The target was a DUF1653 domain-containing protein.

Target sequence: MALQRGIYQHYKGQLYQVFHVARHSETEEELVVYQCLYGDYSMWVRPLAMFTETVQLADGQIQPRFKLIQAT

Starting binder sequence: GLPLPTDDPEAAEEVAREVARVLARDFFGSDDFTVRITPLPPLKPGRLVYRAEFYDRNGNFRRAATIKFARPND

Modelled complex:
């Protein structure tokens, strides 16, 4: 697991706390477990590759889908 | 990466159980808990949502959490 635990900001501005990177026991795919820090504070799951990828904004700029704001 | 198991309910529930085990460690410092996983109706089509209920070793309910599986556009 290589993902730093901490508070991340989604490219749309919302904040999330990354708890852990879990490994799928059969496929060995790594899954990021994180919590939204707004609204209902639900837990979310996303493949590691999709968490760490970049996105292209409407104006063409490329930025991370999630950016580390503060390590914990 | 491997896509989430949106077309296989047994695989999706198994992933939710593994996620709950990780959450128990973060919530309680231990995974000595029993977890009941129940699917919930999604507000958006195609999004998998589960309720995890955590019971301690004495069978007492301690906590619940909502687990949502992200889609590519989230």
């Amino acid at each position: 697991m290589a993902l730093q635990r901490g508070i991340y900001q989604h490219y749309k501005g919302q904040l999330y706390q990354v708890f852990h990177v879990a490994r799928h026991s059969e496929t060995e795919e790594e899954l990021v477990v994180y919590q939204c820090l707004y609204g209902d504070y639900s837990m979310w799951v996303r493949p590691l590759a999709m968490f760490t990828e970049t996105v292209q904004l409407a104006d063409g700029q490329i930025q991370p889908r999630f950016k580390l704001i503060q390590a914990t | 990466g491997l896509p989430l198991p949106t077309d296989d309910p047994e695989a999706a529930e198994e992933v939710a159980r593994e996620v709950a085990r990780v959450l128990a460690r973060d919530f309680f410092g231990s995974d000595d808990f029993t977890v009941r996983i129940t699917p919930l109706p999604p507000l958006k089509p195609g999004r998998l949502v589960y309720r995890a209920e955590f019971y301690d070793r004495n069978g007492n309910f301690r906590r619940a959490a909502t687990i949502k599986f992200a889609r590519p556009n989230d």

Every structure described here, and every gain, loss or lack of change, was computed rather than measured.

The first mutant carried Phe69→Ile in the binder's third strand and was predicted to bind better. Both side chains rested on target Val45, but with isoleucine, binder Val15 also reached that valine, and the backbone of the binder's tail gained hydrogen bonds to target His10 and Arg65. The smaller hydrophobic side chain may have let the surfaces settle closer together. This mutant became the working design.

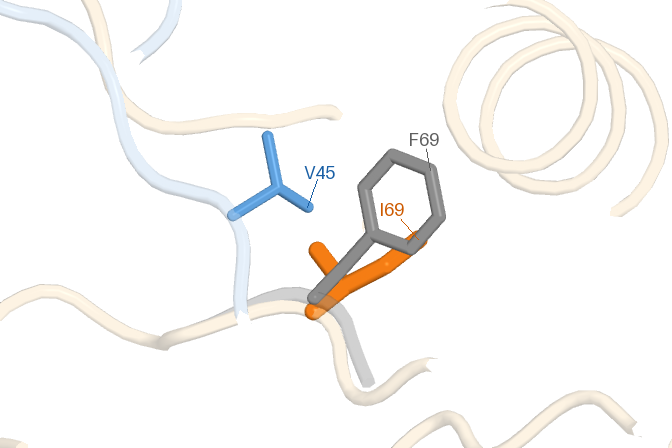
Phe69→Ile beside target Val45, with the old side chain in gray, the new one in orange and the target in blue. Here and below, any dashes link polar atoms that lie close in one sampled model; the discussion ignores those that don't recur across predictions.

Ala70→Ile, in the loop just after that strand, was strongly disfavored by the calculation. Alanine had nestled against target Trp44 and Arg46 while its backbone hydrogen-bonded to that of Val45. With isoleucine, no reliable binding arrangement emerged. Because backbone pairing holds two chains close, there was probably too little room for a branched side chain.

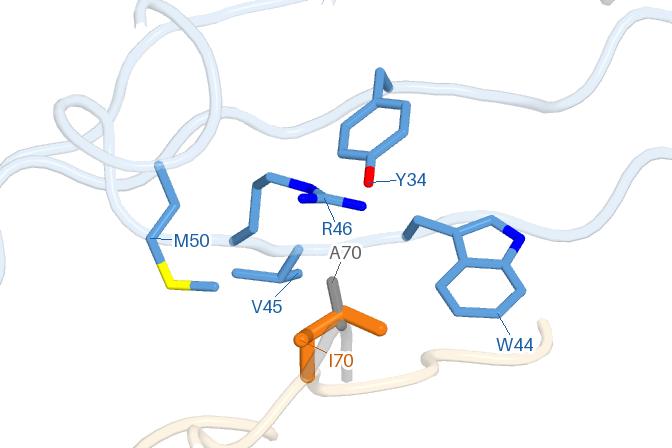
Ala70→Ile among target Tyr34, Trp44, Val45, Arg46 and Met50.

The loop replacement Arg47→Trp brought a large predicted loss. Tryptophan lay against target Trp44, as arginine had, but binder Leu4 left target Val45, binder Glu18 lost its hydrogen bond to the backbone of target Ser25, and binder Pro72 lost its backbone bond to target Arg65. Fitting a rigid ring in place of a flexible chain apparently disturbed other parts of the interface.

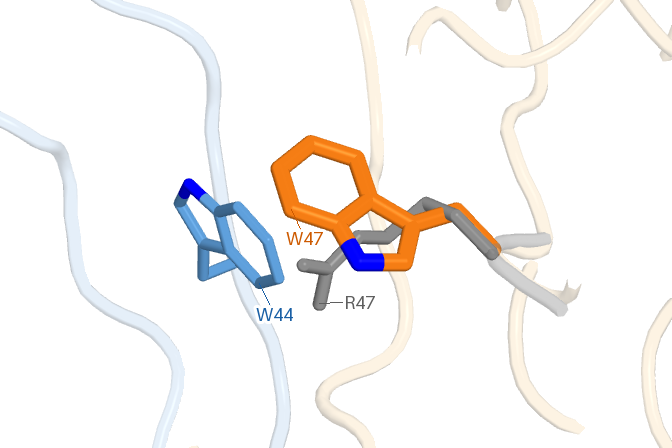
Arg47→Trp next to target Trp44.

A mutant combining Glu18→Lys and Val19→Ser in the first helix with Lys68→Ser in the third strand was much less likely to bind, by the model. Glu18 had hydrogen-bonded to target Ser25, Val19 had covered target Val33 and Val45, and Lys68 had supplied backbone pairing and a salt bridge to target Asp40. The binder now sat differently, with positions 18, 19 and 68 meeting target Ile62, Thr54 and Glu53. Removing hydrophobic and charged anchors together may have dislodged it.

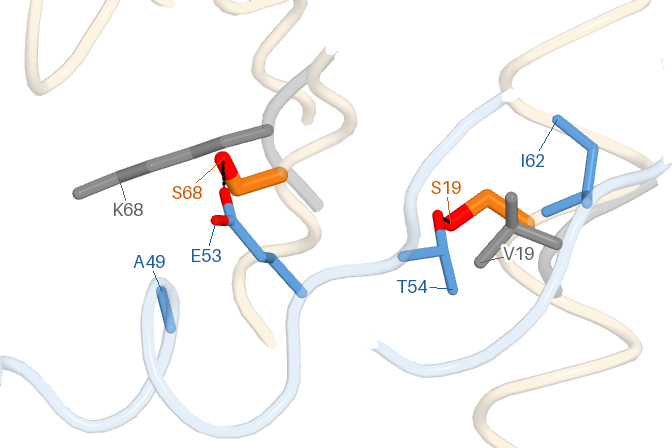
Lys68→Ser and Val19→Ser near target Ala49, Glu53, Thr54 and Ile62, with the old binder superimposed on the new pose.

Val19→Met on its own was predicted to weaken binding greatly. Methionine retained the helix's contacts with target Val33 and Val45 and extended to Met43 and Trp44. However, binder Val15 lost touch with target Val45, and binder Asp74 lost its backbone bond to target His10. The longer side chain may have acted as a wedge, touching more of the target while spoiling the overall fit.

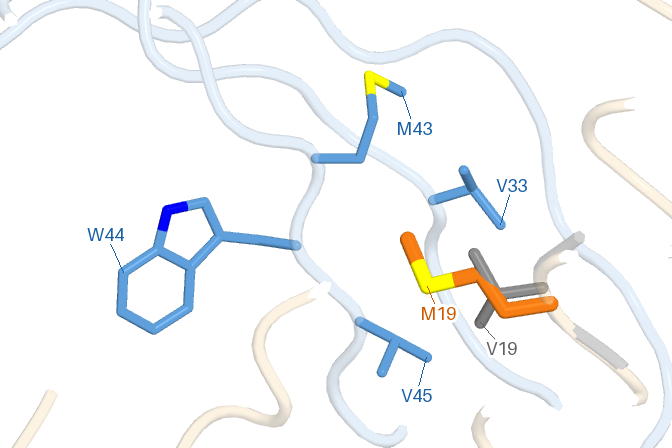
Val19→Met against target Val33, Met43, Trp44 and Val45.

Pairing Val22→His in the helix with Pro72→Thr in the tail gave a large predicted loss. Histidine kept valine's contact with target His20 but not Ala22, and threonine only grazed target Met50, where proline had rested. The binder shifted, bringing its Asn73 to target Arg46 and Met50 while its Glu18 withdrew from target His24. The effects of the two replacements could not be separated.

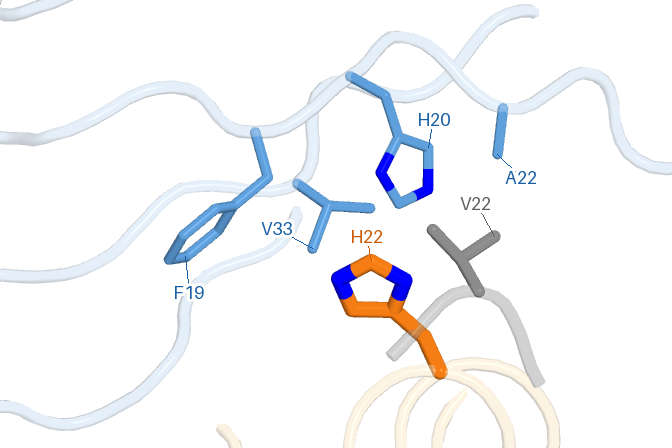
Val22→His near target Phe19, His20, Ala22 and Val33.

Glu18→Leu and Leu23→Pro in the helix, together with Thr66→Ser in the third strand, were heavily disfavored by the calculation. The original residues had touched target His24 and Ser25, Val33 and Met43, and Ser42, and the mutant could not be placed with confidence. Proline lacks the backbone hydrogen needed within a helix, making it a plausible but unproven cause.

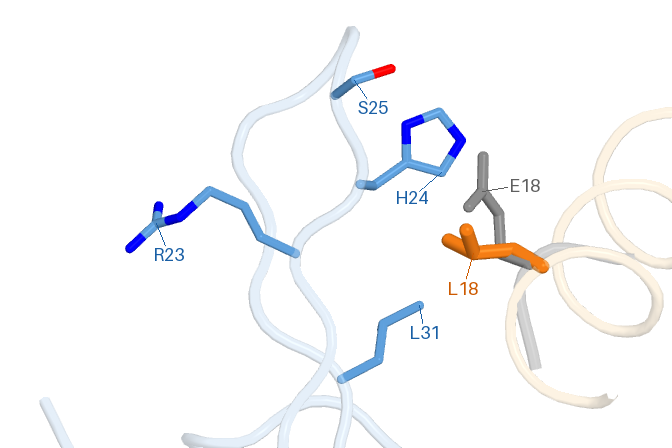
Glu18→Leu near target Arg23, His24, Ser25 and Leu31.

Leu2→Pro in the opening loop and Ala65→Val in the third strand were together predicted to strengthen binding. Position 2 only brushed target Glu29, Pro47 and Met50 with either side chain, whereas Val65 settled onto target Met43, which alanine had scarcely reached. Better coverage of that nonpolar side chain offered a likely explanation, although the proline may also have contributed. Both replacements entered the working design.

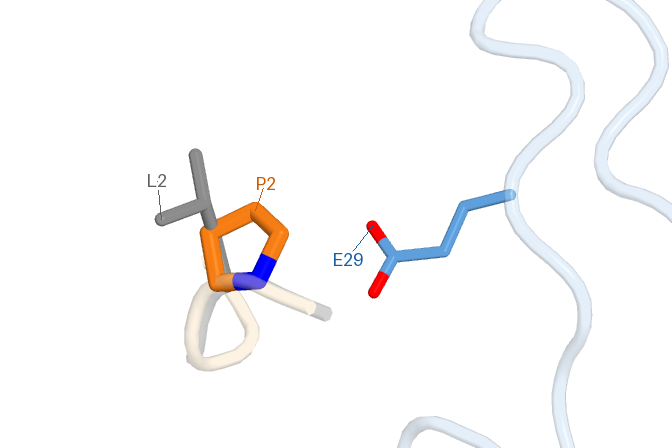
Leu2→Pro beside target Glu29.

With Leu4→Pro in the opening loop and Glu18→Ile and Asp26→Glu in the helix, the next mutant was favored by the calculation. Ile18 gave up hydrogen bonds to target Ser25 and lay against His24 and Leu31. Glu26, one carbon longer than aspartate, left target His20 to form a salt bridge with Arg5 and lean on Phe19. These gains seemingly outweighed several lost contacts, including those of Leu4 with target Val45, Arg46 and Pro47. All three replacements were carried forward.

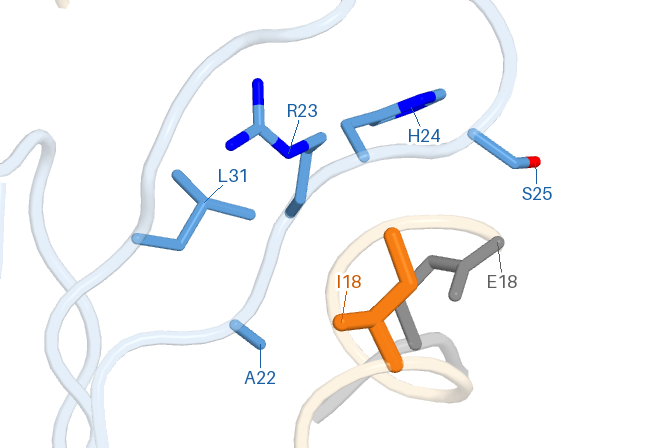
Glu18→Ile among target Ala22, Arg23, His24, Ser25 and Leu31.

The combination of Val19→Met, Glu26→Tyr and Ala70→Gly was predicted to bind far worse. No dependable complex was obtained. Tyrosine could not supply the charge that had paired with target Arg5, and glycine removed the methyl group beside target Trp44 and Arg46. Since Met19 had already been costly alone, the mutant said little about either of its companions.

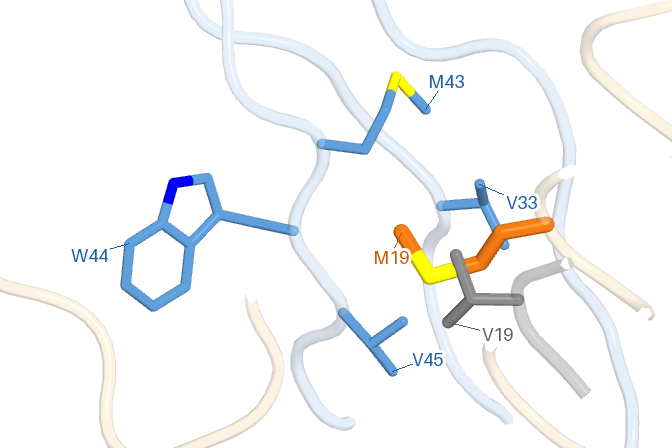
Val19→Met with target Val33, Met43, Trp44 and Val45 around it.

Asn73→Gly, in the tail, left predicted binding essentially unchanged. Asparagine had only skimmed target Arg65, and glycine made no lasting contact, so there was apparently little to lose. The working design stayed as it was.

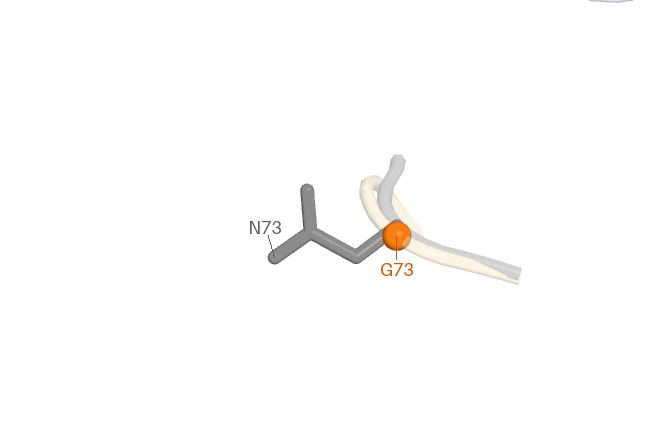
Asn73→Gly, with no target residue near enough to be drawn.

Leu23→Asp in the helix and Asp74→Lys at the end of the tail made binding much less likely, by the model. Leu23 had covered target Met43, while Asp74 had touched target Trp44 and bonded through its backbone to Arg46 and Arg65. The mutant found no convincing position on the target. A carboxylate on a hydrophobic patch and a positive charge near arginines could each have been responsible.

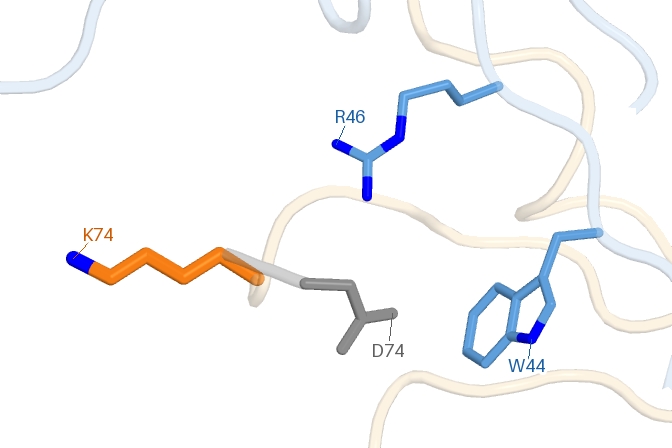
Asp74→Lys near target Trp44 and Arg46, with the mutant superimposed on the earlier design's pose.

Glu26→Trp with Asp74→Gln produced a steep predicted loss. Tryptophan stayed on target Phe19 but forfeited the salt bridge to Arg5. Glutamine preserved the backbone bonds to target Arg46 and Arg65 but no longer touched Trp44, and binder Ile18 slipped off target Leu31. Both replacements removed a negative charge near target arginines, suggesting that charge complementarity mattered at one or both sites.

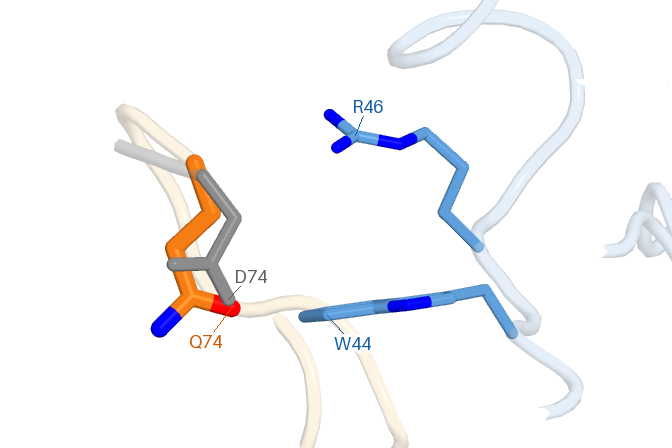
Asp74→Gln beside target Trp44 and Arg46.

Lys68→Val and Ala70→Ile, made together, were predicted to weaken binding severely. Both original residues had paired with the target's backbone, and Lys68 had also lain along target Ser42 and Trp44 and formed a salt bridge with Asp40. The mutant's placement was uncertain, just as with Ile70 alone, so the separate cost of losing the lysine remained unknown.

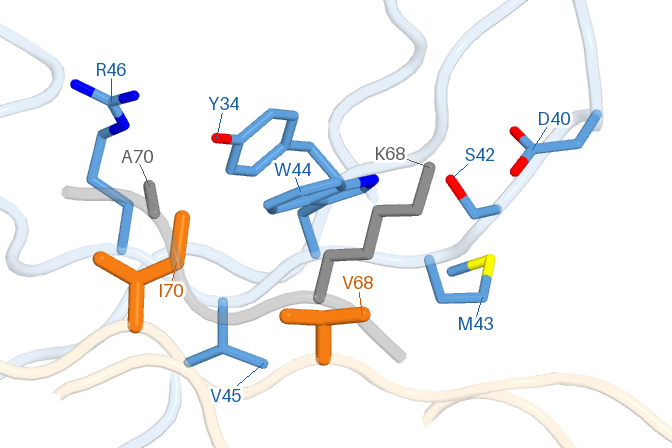
Lys68→Val and Ala70→Ile facing target Tyr34, Asp40 and the stretch from Ser42 to Arg46.

Val19→Ala in the helix, Lys44→Ala in a loop and Arg62→Leu in the third strand were jointly neutral in the calculation. Alanine still reached target Val33 and Val45, while binder positions 44 and 62 had no persistent contact before or after. Binder Leu23 and Phe27 gained contacts with target Val33 and Met43, respectively, perhaps offsetting the smaller side chain. The mutant was not adopted.

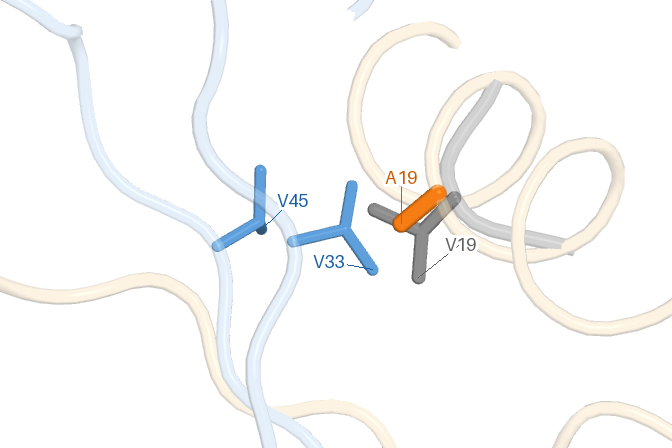
Val19→Ala opposite target Val33 and Val45.

Ile67→Gln, in the third strand, was predicted to bind worse. Either residue made only glancing contact with target Met43, and binder Leu23 and Phe27 actually gained contacts, so the interface did not explain the result. Isoleucine suits strands and may have supported the binder's own fold. It was retained.

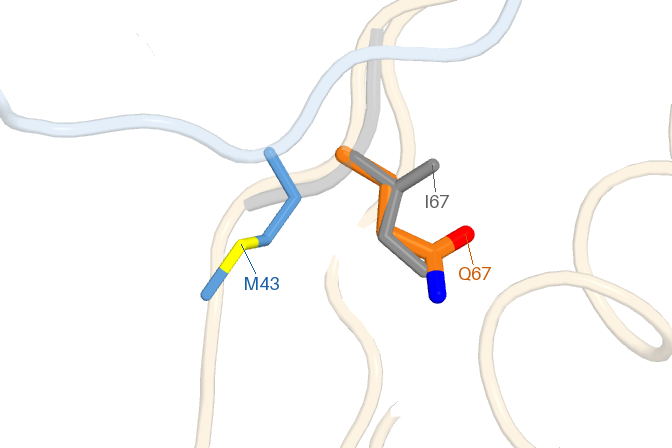
Ile67→Gln near target Met43.

Val19→Ala, combined with Leu48→Phe in the second strand and Asn73→Gly in the tail, yielded a predicted gain. Ala19 touched target Val33 but no longer Val45, Phe48 stayed out of the interface like the leucine before it, and Gly73 brushed target Tyr11 and Arg65. Binder Leu23 and Phe27 again reached target Val33 and Met43, and binder Lys68 hydrogen-bonded to target Ser42. Those same additions had appeared in the neutral Ala19 mutant, so they did not account for the gain. Phe48 might have acted through the fold, but it was never tested alone. All three replacements were kept.

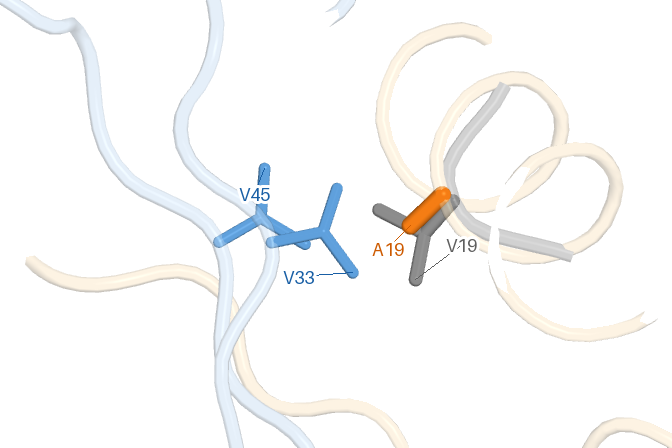
Val19→Ala shown with target Val33 and Val45.

This mutant was the best design overall and was predicted to bind far better than the starting binder.

Final binder sequence: GPPPPTDDPEAAEEVARIAARVLAREFFGSDDFTVRITPLPPLKPGRFVYRAEFYDRNGNFRRAVTIKIARPGD

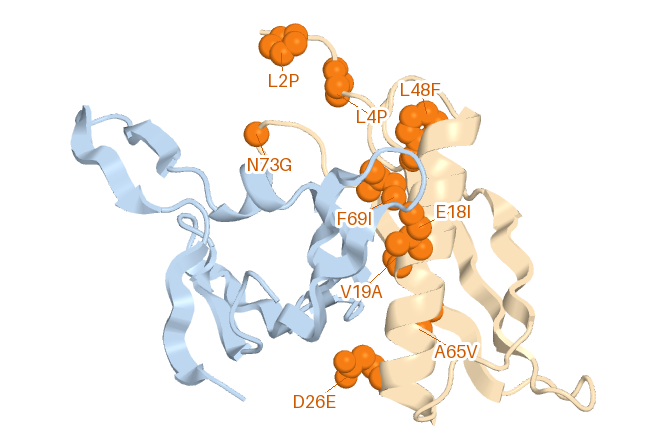
The whole final complex, with the target in pale blue, the binder in pale orange and side chains that differ from the start as orange spheres.

Taken together, the predictions favored a binder that paired with the target's strand and covered the neighboring hydrophobic surface. Binder Thr66, Lys68 and Ala70 supplied the backbone hydrogen bonds to target Met43 and Val45, with the lysine adding a salt bridge to target Asp40. Aliphatic side chains of moderate size suited binder positions 65 and 69, and a small alanine suited position 70. From the helix, Val15, Ile18, Val22, Leu23 and Phe27 covered a target surface formed by Phe19, His20, His24, Leu31, Val33, Met43 and Val45, with alanine or valine at binder position 19. At the edges, the favored designs kept binder Pro72 on target Met50, binder Glu26 opposite target Arg5, and binder Asp74 near target Arg46 and Arg65.

The clearest things to avoid, judged from single replacements, were added bulk at binder positions 19 and 70, tryptophan at 47 and glutamine at 67. Combined replacements also cautioned, less directly, against proline or a charge at 23 and against removing the acids at 26 and 74. Throughout, the predictions favored a close fit and complementary charges over side chains that merely touched more of the target.